# Reshaping a nanobody against a CRM domain

Our starting design was a nanobody of 126 residues, modelled against a CRM domain-containing protein from Methanobacteriales.

Target sequence: MKVIKRKKELMRKSLTAVTVNIGKRGITNNLINEIKRQLKAKKVIKIRFAKTISTRKNEYLEEIIRKTGASLVDLRGNTAVLFKNKN

Starting nanobody: QVQLQESGGGLVAAGGSLRLSCAASGNTSSILLVGWYRQAPGKERELVASITVFGTTKYADSVKGRFTISRDNAKNTVYLAMASLKPEDTAVYYCAAALIYSPDPEAVFASPDAYWGQGTQVTVSS

Predicted starting complex, target first:
């Protein structure tokens, strides 16, 4: 059985979450591995897209979610909040 | 909080078409995933189609090629276009919206931050 935590709870945790920045190089294997490592350790992280790539942020974010299995909790401006349960 | 209102149900002959609407109000900017479920008499509710905040769609095998989910962000409305309708499509159709998106949409719609409409009846006569 899969259990999704309440959004309010996850947004509260996001206030102190680490931020992974994504720049003009886009999505690399090293970036995906870093995101996986941070999600495993912290469960809740933020992704920030540089303004110069903001027109592609939806494409990049969808790829990150697909490759990491994370849940999207929030997307405002160029910052997304991701969540993944341990195992 | 989010409120959802379905419309567009009715009686239609087999082979016919129908378009359902799900109008959202309230905190609609927080919606990340919308789905259509259906429940036929005596059967469990099943996910028919879903659309993400990114516009990515998924369909149950039983409706692929016949149903199309789409979104009009200006109207905060999600549609389910149903074509080539069969008597087996007869059900109450429910719109669901979720404030979290994950690769498993059924887990998402089970979450405490998911919202549901009241349902609209679709009846397909032979």
């Amino acid at each position: 059985m899969k259990v999704i935590k309440r959004k309010k709870e996850l947004m509260r945790k996001s206030l102190t979450a680490v931020t992974v920045n994504i720049g003009k190089r886009g999505i690399t294997n090293n970036l995906i591995n870093e995101i996986k490592r941070q999600l495993k350790a912290k469960k809740v992280i933020k992704i920030r897209f540089a303004k110069t790539i903001s027109t592609r942020k939806n494409e990049y974010l969808e790829e990150i979610i697909r490759k990491t299995g994370a849940s999207l909790v929030d997307l405002r401006g160029n910052t997304a909040v991701l969540f993944k349960n341990k195992n | 909080q989010v409120q959802l209102q379905e419309s567009g149900g009715g009686l239609v002959a087999a082979g016919g078409s129908l378009r359902l609407s799900c109008a959202a109000s309230g905190n609609t900017s927080s919606i990340l995933l919308v789905g259509w479920y259906r429940q036929a008499p005596g059967k469990e509710r099943e996910l028919v189609a879903s659309i993400t905040v990114f516009g990515t769609t998924k369909y149950a095998d039983s409706v692929k090629g016949r149903f199309t989910i789409s979104r009009d962000n200006a109207k905060n409305t999600v549609y389910l276009a149903m074509a080539s309708l069969k008597p087996e499509d007869t059900a109450v159709y429910y719109c669901a919206a979720a404030l979290i998106y994950s690769p498993d949409p059924e887990a998402v719609f089970a979450s405490p931050d998911a919202y549901w409409g009241q349902g609209t009846q679709v009846t397909v006569s032979s």

Residues are numbered sequentially along each chain, without an antibody numbering scheme. The structures, and every verdict on whether binding rose, fell or held, came from computation rather than measurement.

Let's look at how it sat. In CDR1, Leu32 rested on the target's strand at Leu72 and Val73. In CDR2, Phe54 lay against Leu72 and the target helix bearing Leu61 and Ile65, while Thr56 hydrogen-bonded to target Glu62. CDR3 paired with the strand, backbone to backbone, through Tyr101, and reached the target's N-terminal helix with Leu99, Ile100 and residues 111 to 113.

Each mutant was built from the best design so far, the parent, and compared with it.

## 1. D113E

D113E probably impaired binding. In CDR3, Asp113 had touched target Arg6 and Lys7 and hydrogen-bonded to the Lys7 backbone. The longer glutamate formed a salt bridge with Arg6 instead, but the pose shifted, and the binder's Ser111 and Pro112 lost their contacts with the helix. The new charge pair apparently did not cover those losses.

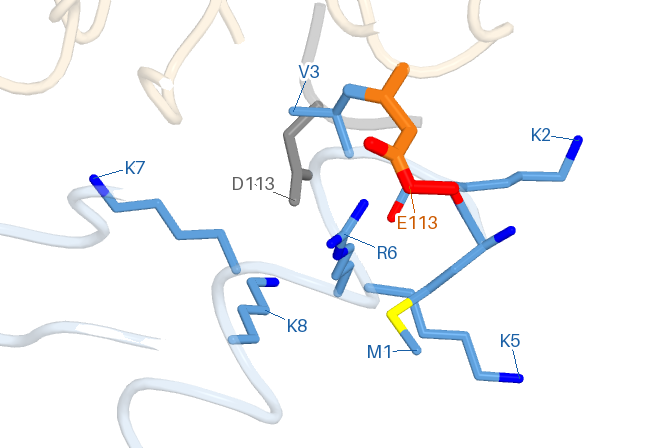
D113E near target Val3, Arg6 and Lys7, with the old side chain gray, the new one orange and target residues blue. Each close-up shows one of several predicted models, with close polar atoms joined by dashes; the discussion ignores those that don't recur across predictions.

## 2. I100T

Predicted binding after I100T was far worse than the parent's. Ile100 had lain against target Ile4 and Lys7, but the smaller, polar threonine reached only Ile4. The binder's Leu99 and Asp113 also stopped nestling against Lys7. A lysine's long hydrocarbon stem is a useful nonpolar surface, and threonine probably covered too little of it.

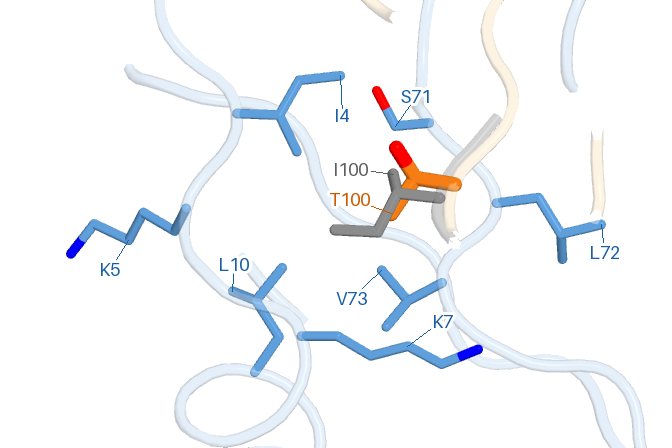
I100T beside target Ile4, Lys7 and Val73.

## 3. D113L

Once D113L was made, the binder was expected to grip the target far more loosely. Leucine touched target Val3 and Arg6, but its side chain could not replace aspartate's hydrogen bond to Lys7. The pose shifted, separating the binder's Ile100 from Lys7 and Phe54 from Ile65, so the cost seems to have spread across the interface.

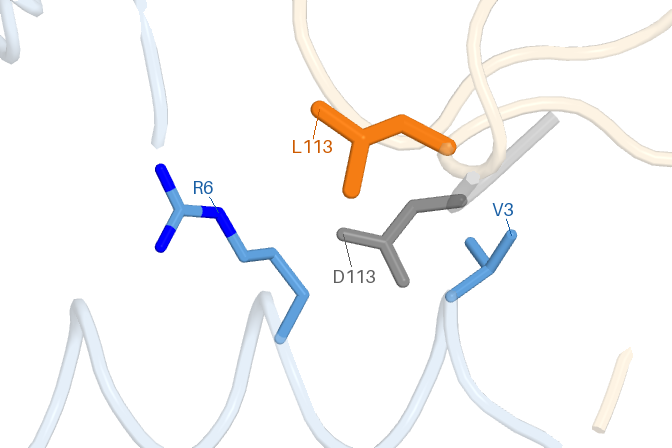
D113L near target Val3 and Arg6, with the old binder laid onto the new pose.

## 4. L99I

With L99I, the modelled binder held the target less firmly. Like leucine, this CDR3 isoleucine touched target Lys7 and bonded to it through the backbone. Only the contact between the binder's Ser111 and target Ile4 disappeared. Branching nearer the backbone may have nudged the loop, but the contacts explain little.

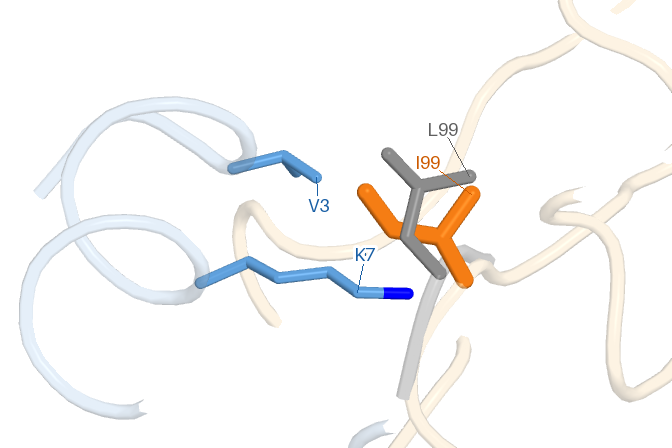
L99I beside target Val3 and Lys7.

## 5. S30P+I100L+A107V

With S30P+I100L+A107V in place, the target was predicted to be engaged far worse than by the parent. In CDR1, proline only grazed target Lys7, as serine had. Leu100 left target Ile4 and Lys7 for Val73, and Val107 lost alanine's contact with target Lys2. A weaker hold on the target's N-terminus is a plausible cause, though we cannot blame one swap.

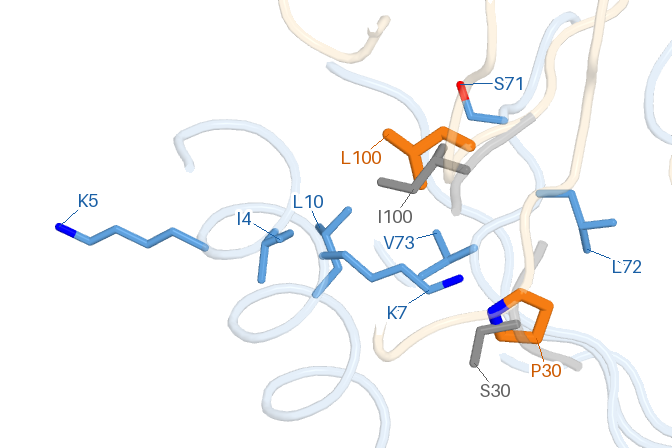
I100L and S30P, with target Ile4, Lys7 and Val73.

## 6. I100F

I100F probably impaired binding severely. The ring kept target Lys7 and reached Leu10 and Val73, but gave up Ile4. Meanwhile the binder's Asp113 lost its hydrogen bond, Pro112 left target Arg6, and Phe54 left target Ile65. In this parent, the larger side chain seems to have found room at its neighbours' expense.

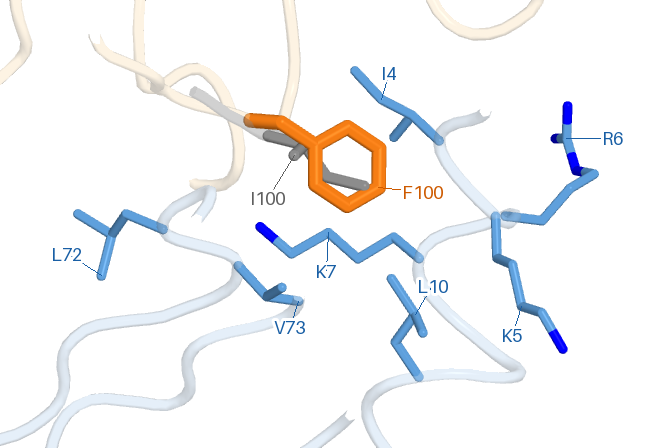
I100F among target Lys7, Leu10 and Val73.

## 7. L32A+I100Y+P112I

Computed binding after L32A+I100Y+P112I was far worse than the parent's. The binder could not be placed reliably, so there are no new contacts to read. The swaps shortened the leucine on target Leu72 and Val73, put a bulky phenol at position 100, and removed the rigid proline beside target Arg6. Any of them could have contributed.

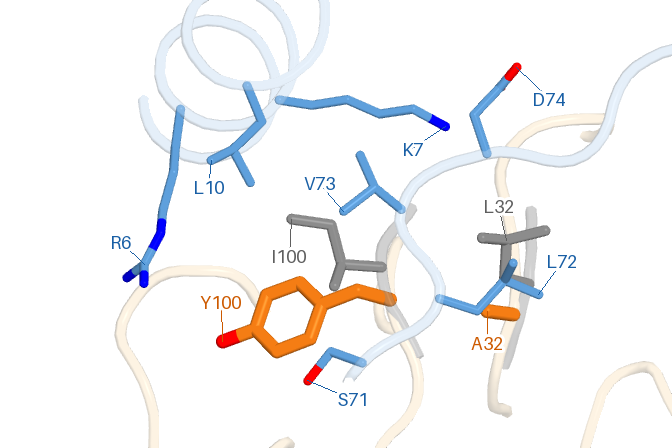
I100Y and L32A, with target Lys7, Leu72 and Val73.

## 8. D113V

Once D113V was made, the binder was expected to grip the target more tightly, and this mutant became the parent. Valine gave up aspartate's contacts and merely brushed target Val3. But the pose shifted: the binder's Ser102 gained a hydrogen bond to Ser71, Tyr115 met Ile4, and Pro112 moved from Arg6 to Val3.

Glutamate and leucine had also shifted the pose, so neither movement nor removing the charge was enough. Perhaps compact valine allowed a seating that the longer side chains did not.

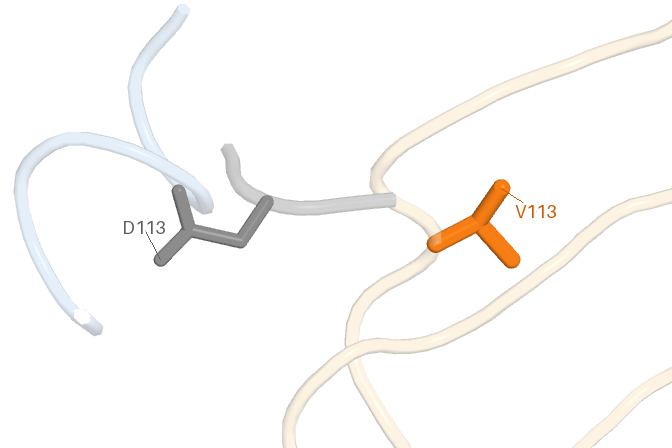
D113V, with the old binder laid onto the new pose and no target residue near enough to draw.

## 9. I100F+S102N+P112D

With I100F+S102N+P112D, the modelled binder held the target more firmly, and all three swaps joined Val113 in the new parent. Where Ile100 had touched only target Lys7, phenylalanine lay among Val3, Arg6, Lys7, Leu10 and Val73, bridging helix and strand. Asn102 kept serine's bond to target Ser71, and its amide added hydrogen bonds to the backbone of Gly69 and Ala70. Asp112 touched target Val3, as proline had.

Elsewhere, the binder's Phe109 gained Arg6 and Leu99 gained Ile4, while Tyr101 lost its close fit against Leu72. Notice that I100F alone had fared badly in the starting design. Its effect probably depended on the pose or its companions, and no single swap can take the credit.

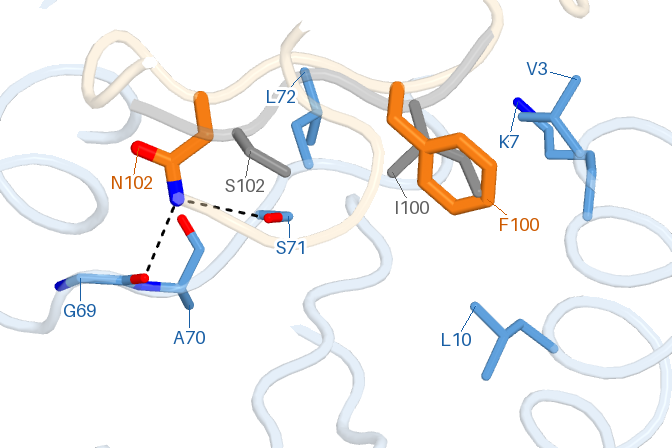
I100F and S102N, with target Val3, Lys7, Leu10, Gly69 and Ser71.

## 10. N102T

With N102T in place, the target was predicted to be engaged far worse than by the parent. Threonine still hydrogen-bonded to target Ser71, but lost asparagine's bonds to the Gly69 and Ala70 backbone, and the binder's Phe109 came away from Arg6. A hydroxyl apparently could not replace the longer amide at this target loop.

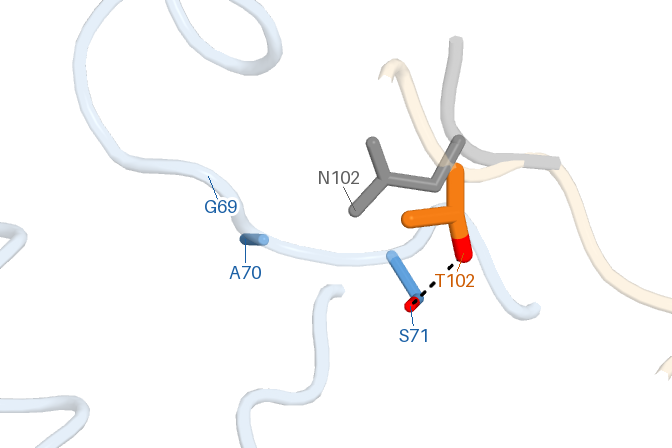
N102T beside target Gly69, Ala70 and Ser71.

## 11. P103A

P103A probably weakened binding. Proline's ring in CDR3 had rested on target Ile65, whereas alanine touched Arg66. Farther along the loop, Phe109 and Asp112 lost target Arg6 and Val3. Proline restricts the backbone, so it may have been shaping CDR3 as well as covering a nonpolar patch.

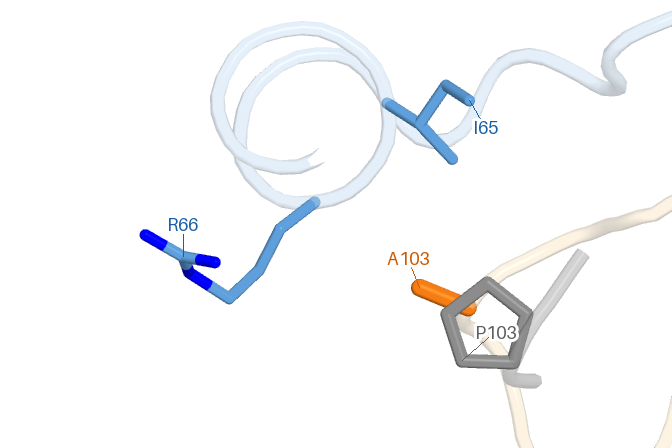
P103A beside target Ile65 and Arg66.

## 12. P103A+P105W+E106T

Predicted binding after P103A+P105W+E106T was far worse than the parent's. Ala103 stayed on target Ile65 this time, and positions 105 and 106 had no consistent contact before or after. Yet the binder's Asn102 lost its bonds to the Gly69 and Ala70 backbone, and Phe54 left Ile65. Removing two prolines may have loosened the loop.

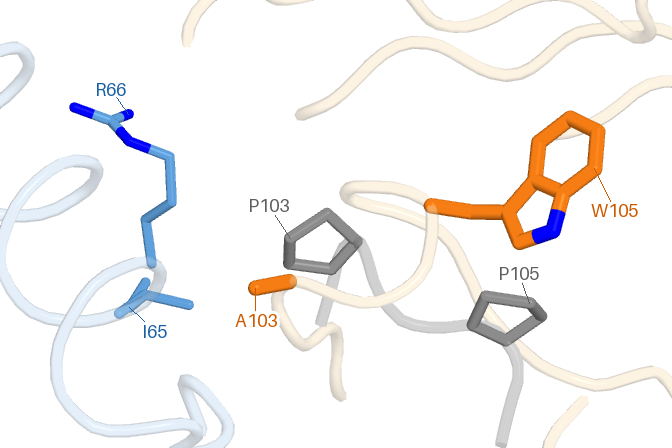
P103A and P105W, with target Ile65 and Arg66.

## 13. F100E

Once F100E was made, the binder was expected to grip the target far more loosely. Glutamate formed a salt bridge with target Arg6, but all the ring's contacts, from Val3 across to Val73, were gone. Despite the nearby positive charges, this site seems to have needed nonpolar bulk.

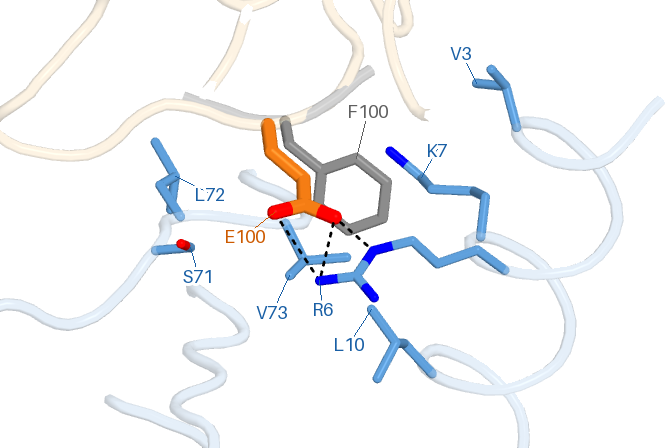
F100E among target Val3, Arg6, Lys7, Leu10 and Val73.

## 14. N102T+P103A+S111K

With N102T+P103A+S111K, the modelled binder held the target much less firmly. Thr102 touched target Ser71 with none of asparagine's hydrogen bonds, and Ala103 only skimmed Ile65 and Arg66. Lys111, like the serine before it, found no lasting partner. The first two swaps had each hurt alone, so we need not invoke the lysine.

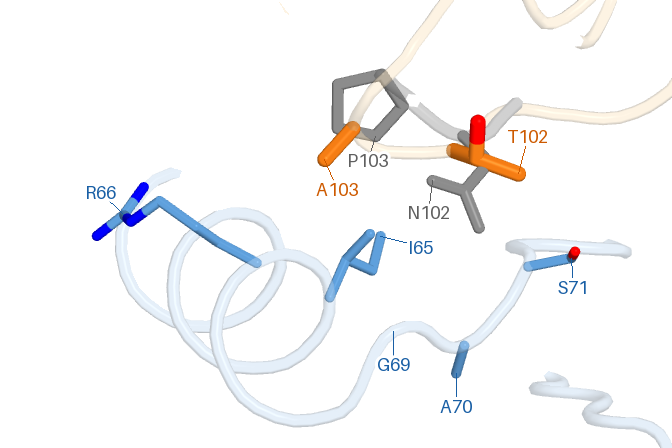
N102T and P103A, with target Ile65, Gly69 and Ser71.

## 15. N102G

With N102G in place, the target was predicted to be engaged far worse than by the parent. Lacking a side chain, glycine lost asparagine's hydrogen bonds and only brushed target Ile65, Ala70 and Ser71. The binder's Pro103 gained Gly69, apparently too little compensation. Together with the threonine result, this pointed to the amide as an anchor.

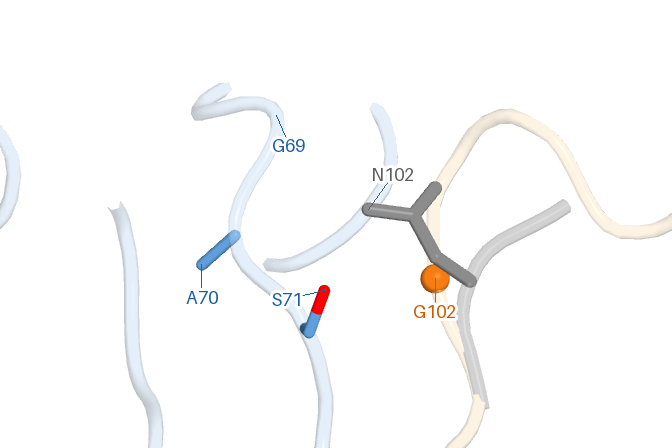
N102G beside target Gly69, Ala70 and Ser71.

## 16. N102T+P103A+D112L

N102T+P103A+D112L probably impaired binding. Thr102 and Ala103 made only glancing contact with the target between Ile65 and Ser71, and the hydrogen bonds from position 102 were gone. Leu112 touched target Val3 more lightly than aspartate had, though the binder's Leu99 now reached it. The drop was smaller than with N102T alone, and the contacts do not clearly say why.

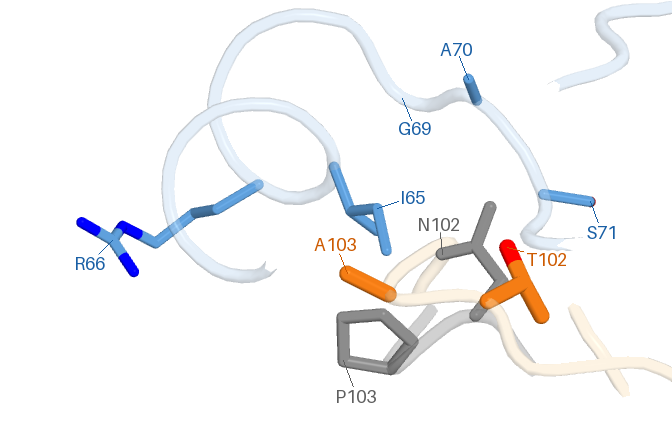
N102T and P103A, with target Ile65, Arg66, Ala70 and Ser71.

## 17. V53M+T56Q+D112F

Computed binding after V53M+T56Q+D112F was far worse than the parent's. In CDR2, methionine settled against target Leu75, which valine had only grazed, while Gln56 touched target Glu62 without threonine's hydrogen bond. In CDR3, Phe112 merely skimmed Val3, Arg6 and Ser71. The binder's Tyr101 picked up a bond to Glu62, but Phe54 lost Ile65 and Phe109 lost Arg6. Three larger side chains may together have unsettled the fit.

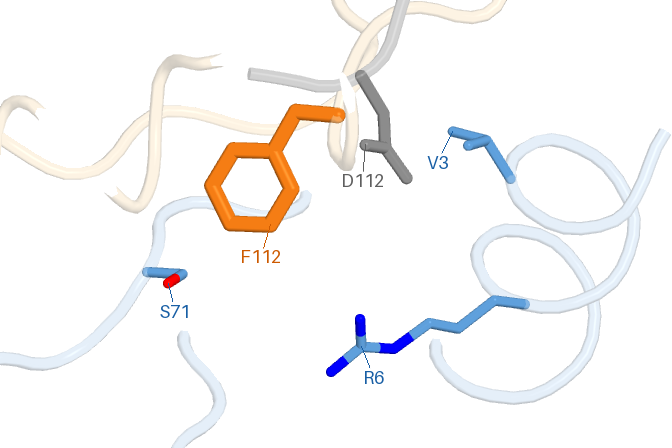
D112F near target Val3, Arg6 and Ser71.

## What this target wants

The best design was mutant 9, carrying I100F+S102N+P112D+D113V. It was predicted to bind better than the starting design, with a confidently modelled interface.

Final nanobody: QVQLQESGGGLVAAGGSLRLSCAASGNTSSILLVGWYRQAPGKERELVASITVFGTTKYADSVKGRFTISRDNAKNTVYLAMASLKPEDTAVYYCAAALFYNPDPEAVFASDVAYWGQGTQVTVSS

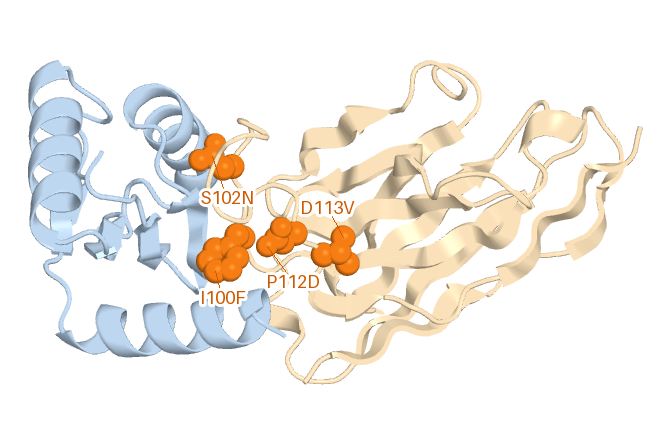
The final complex, with the target pale blue, the binder pale orange and the side chains that differ from the start as orange spheres.

So what did the predictions favor? At binder position 100, they favored nonpolar bulk between the target's N-terminal helix and Val73: isoleucine in the starting design, and phenylalanine once the surrounding loop had changed. At 102 they favored asparagine, whose amide reached target Gly69, Ala70 and Ser71. They preferred proline at 103, against target Ile65, leucine at 99, beside target Lys7, and compact valine at 113, which seemed to act through the pose.

Around these, the best design kept Leu32 and Phe54 on the target's nonpolar surface near Leu72, Thr56 bonded to target Glu62, and Tyr101 paired with the target strand. None of those four was changed alone, so their importance is inferred from their contacts.

The predictions argued against threonine or glutamate at 100, threonine or glycine at 102, and glutamate or leucine at 113. Above all, they discouraged trading a broad fit for a charge pair: both swaps that made a salt bridge to target Arg6 lost other contacts and were expected to bind less well.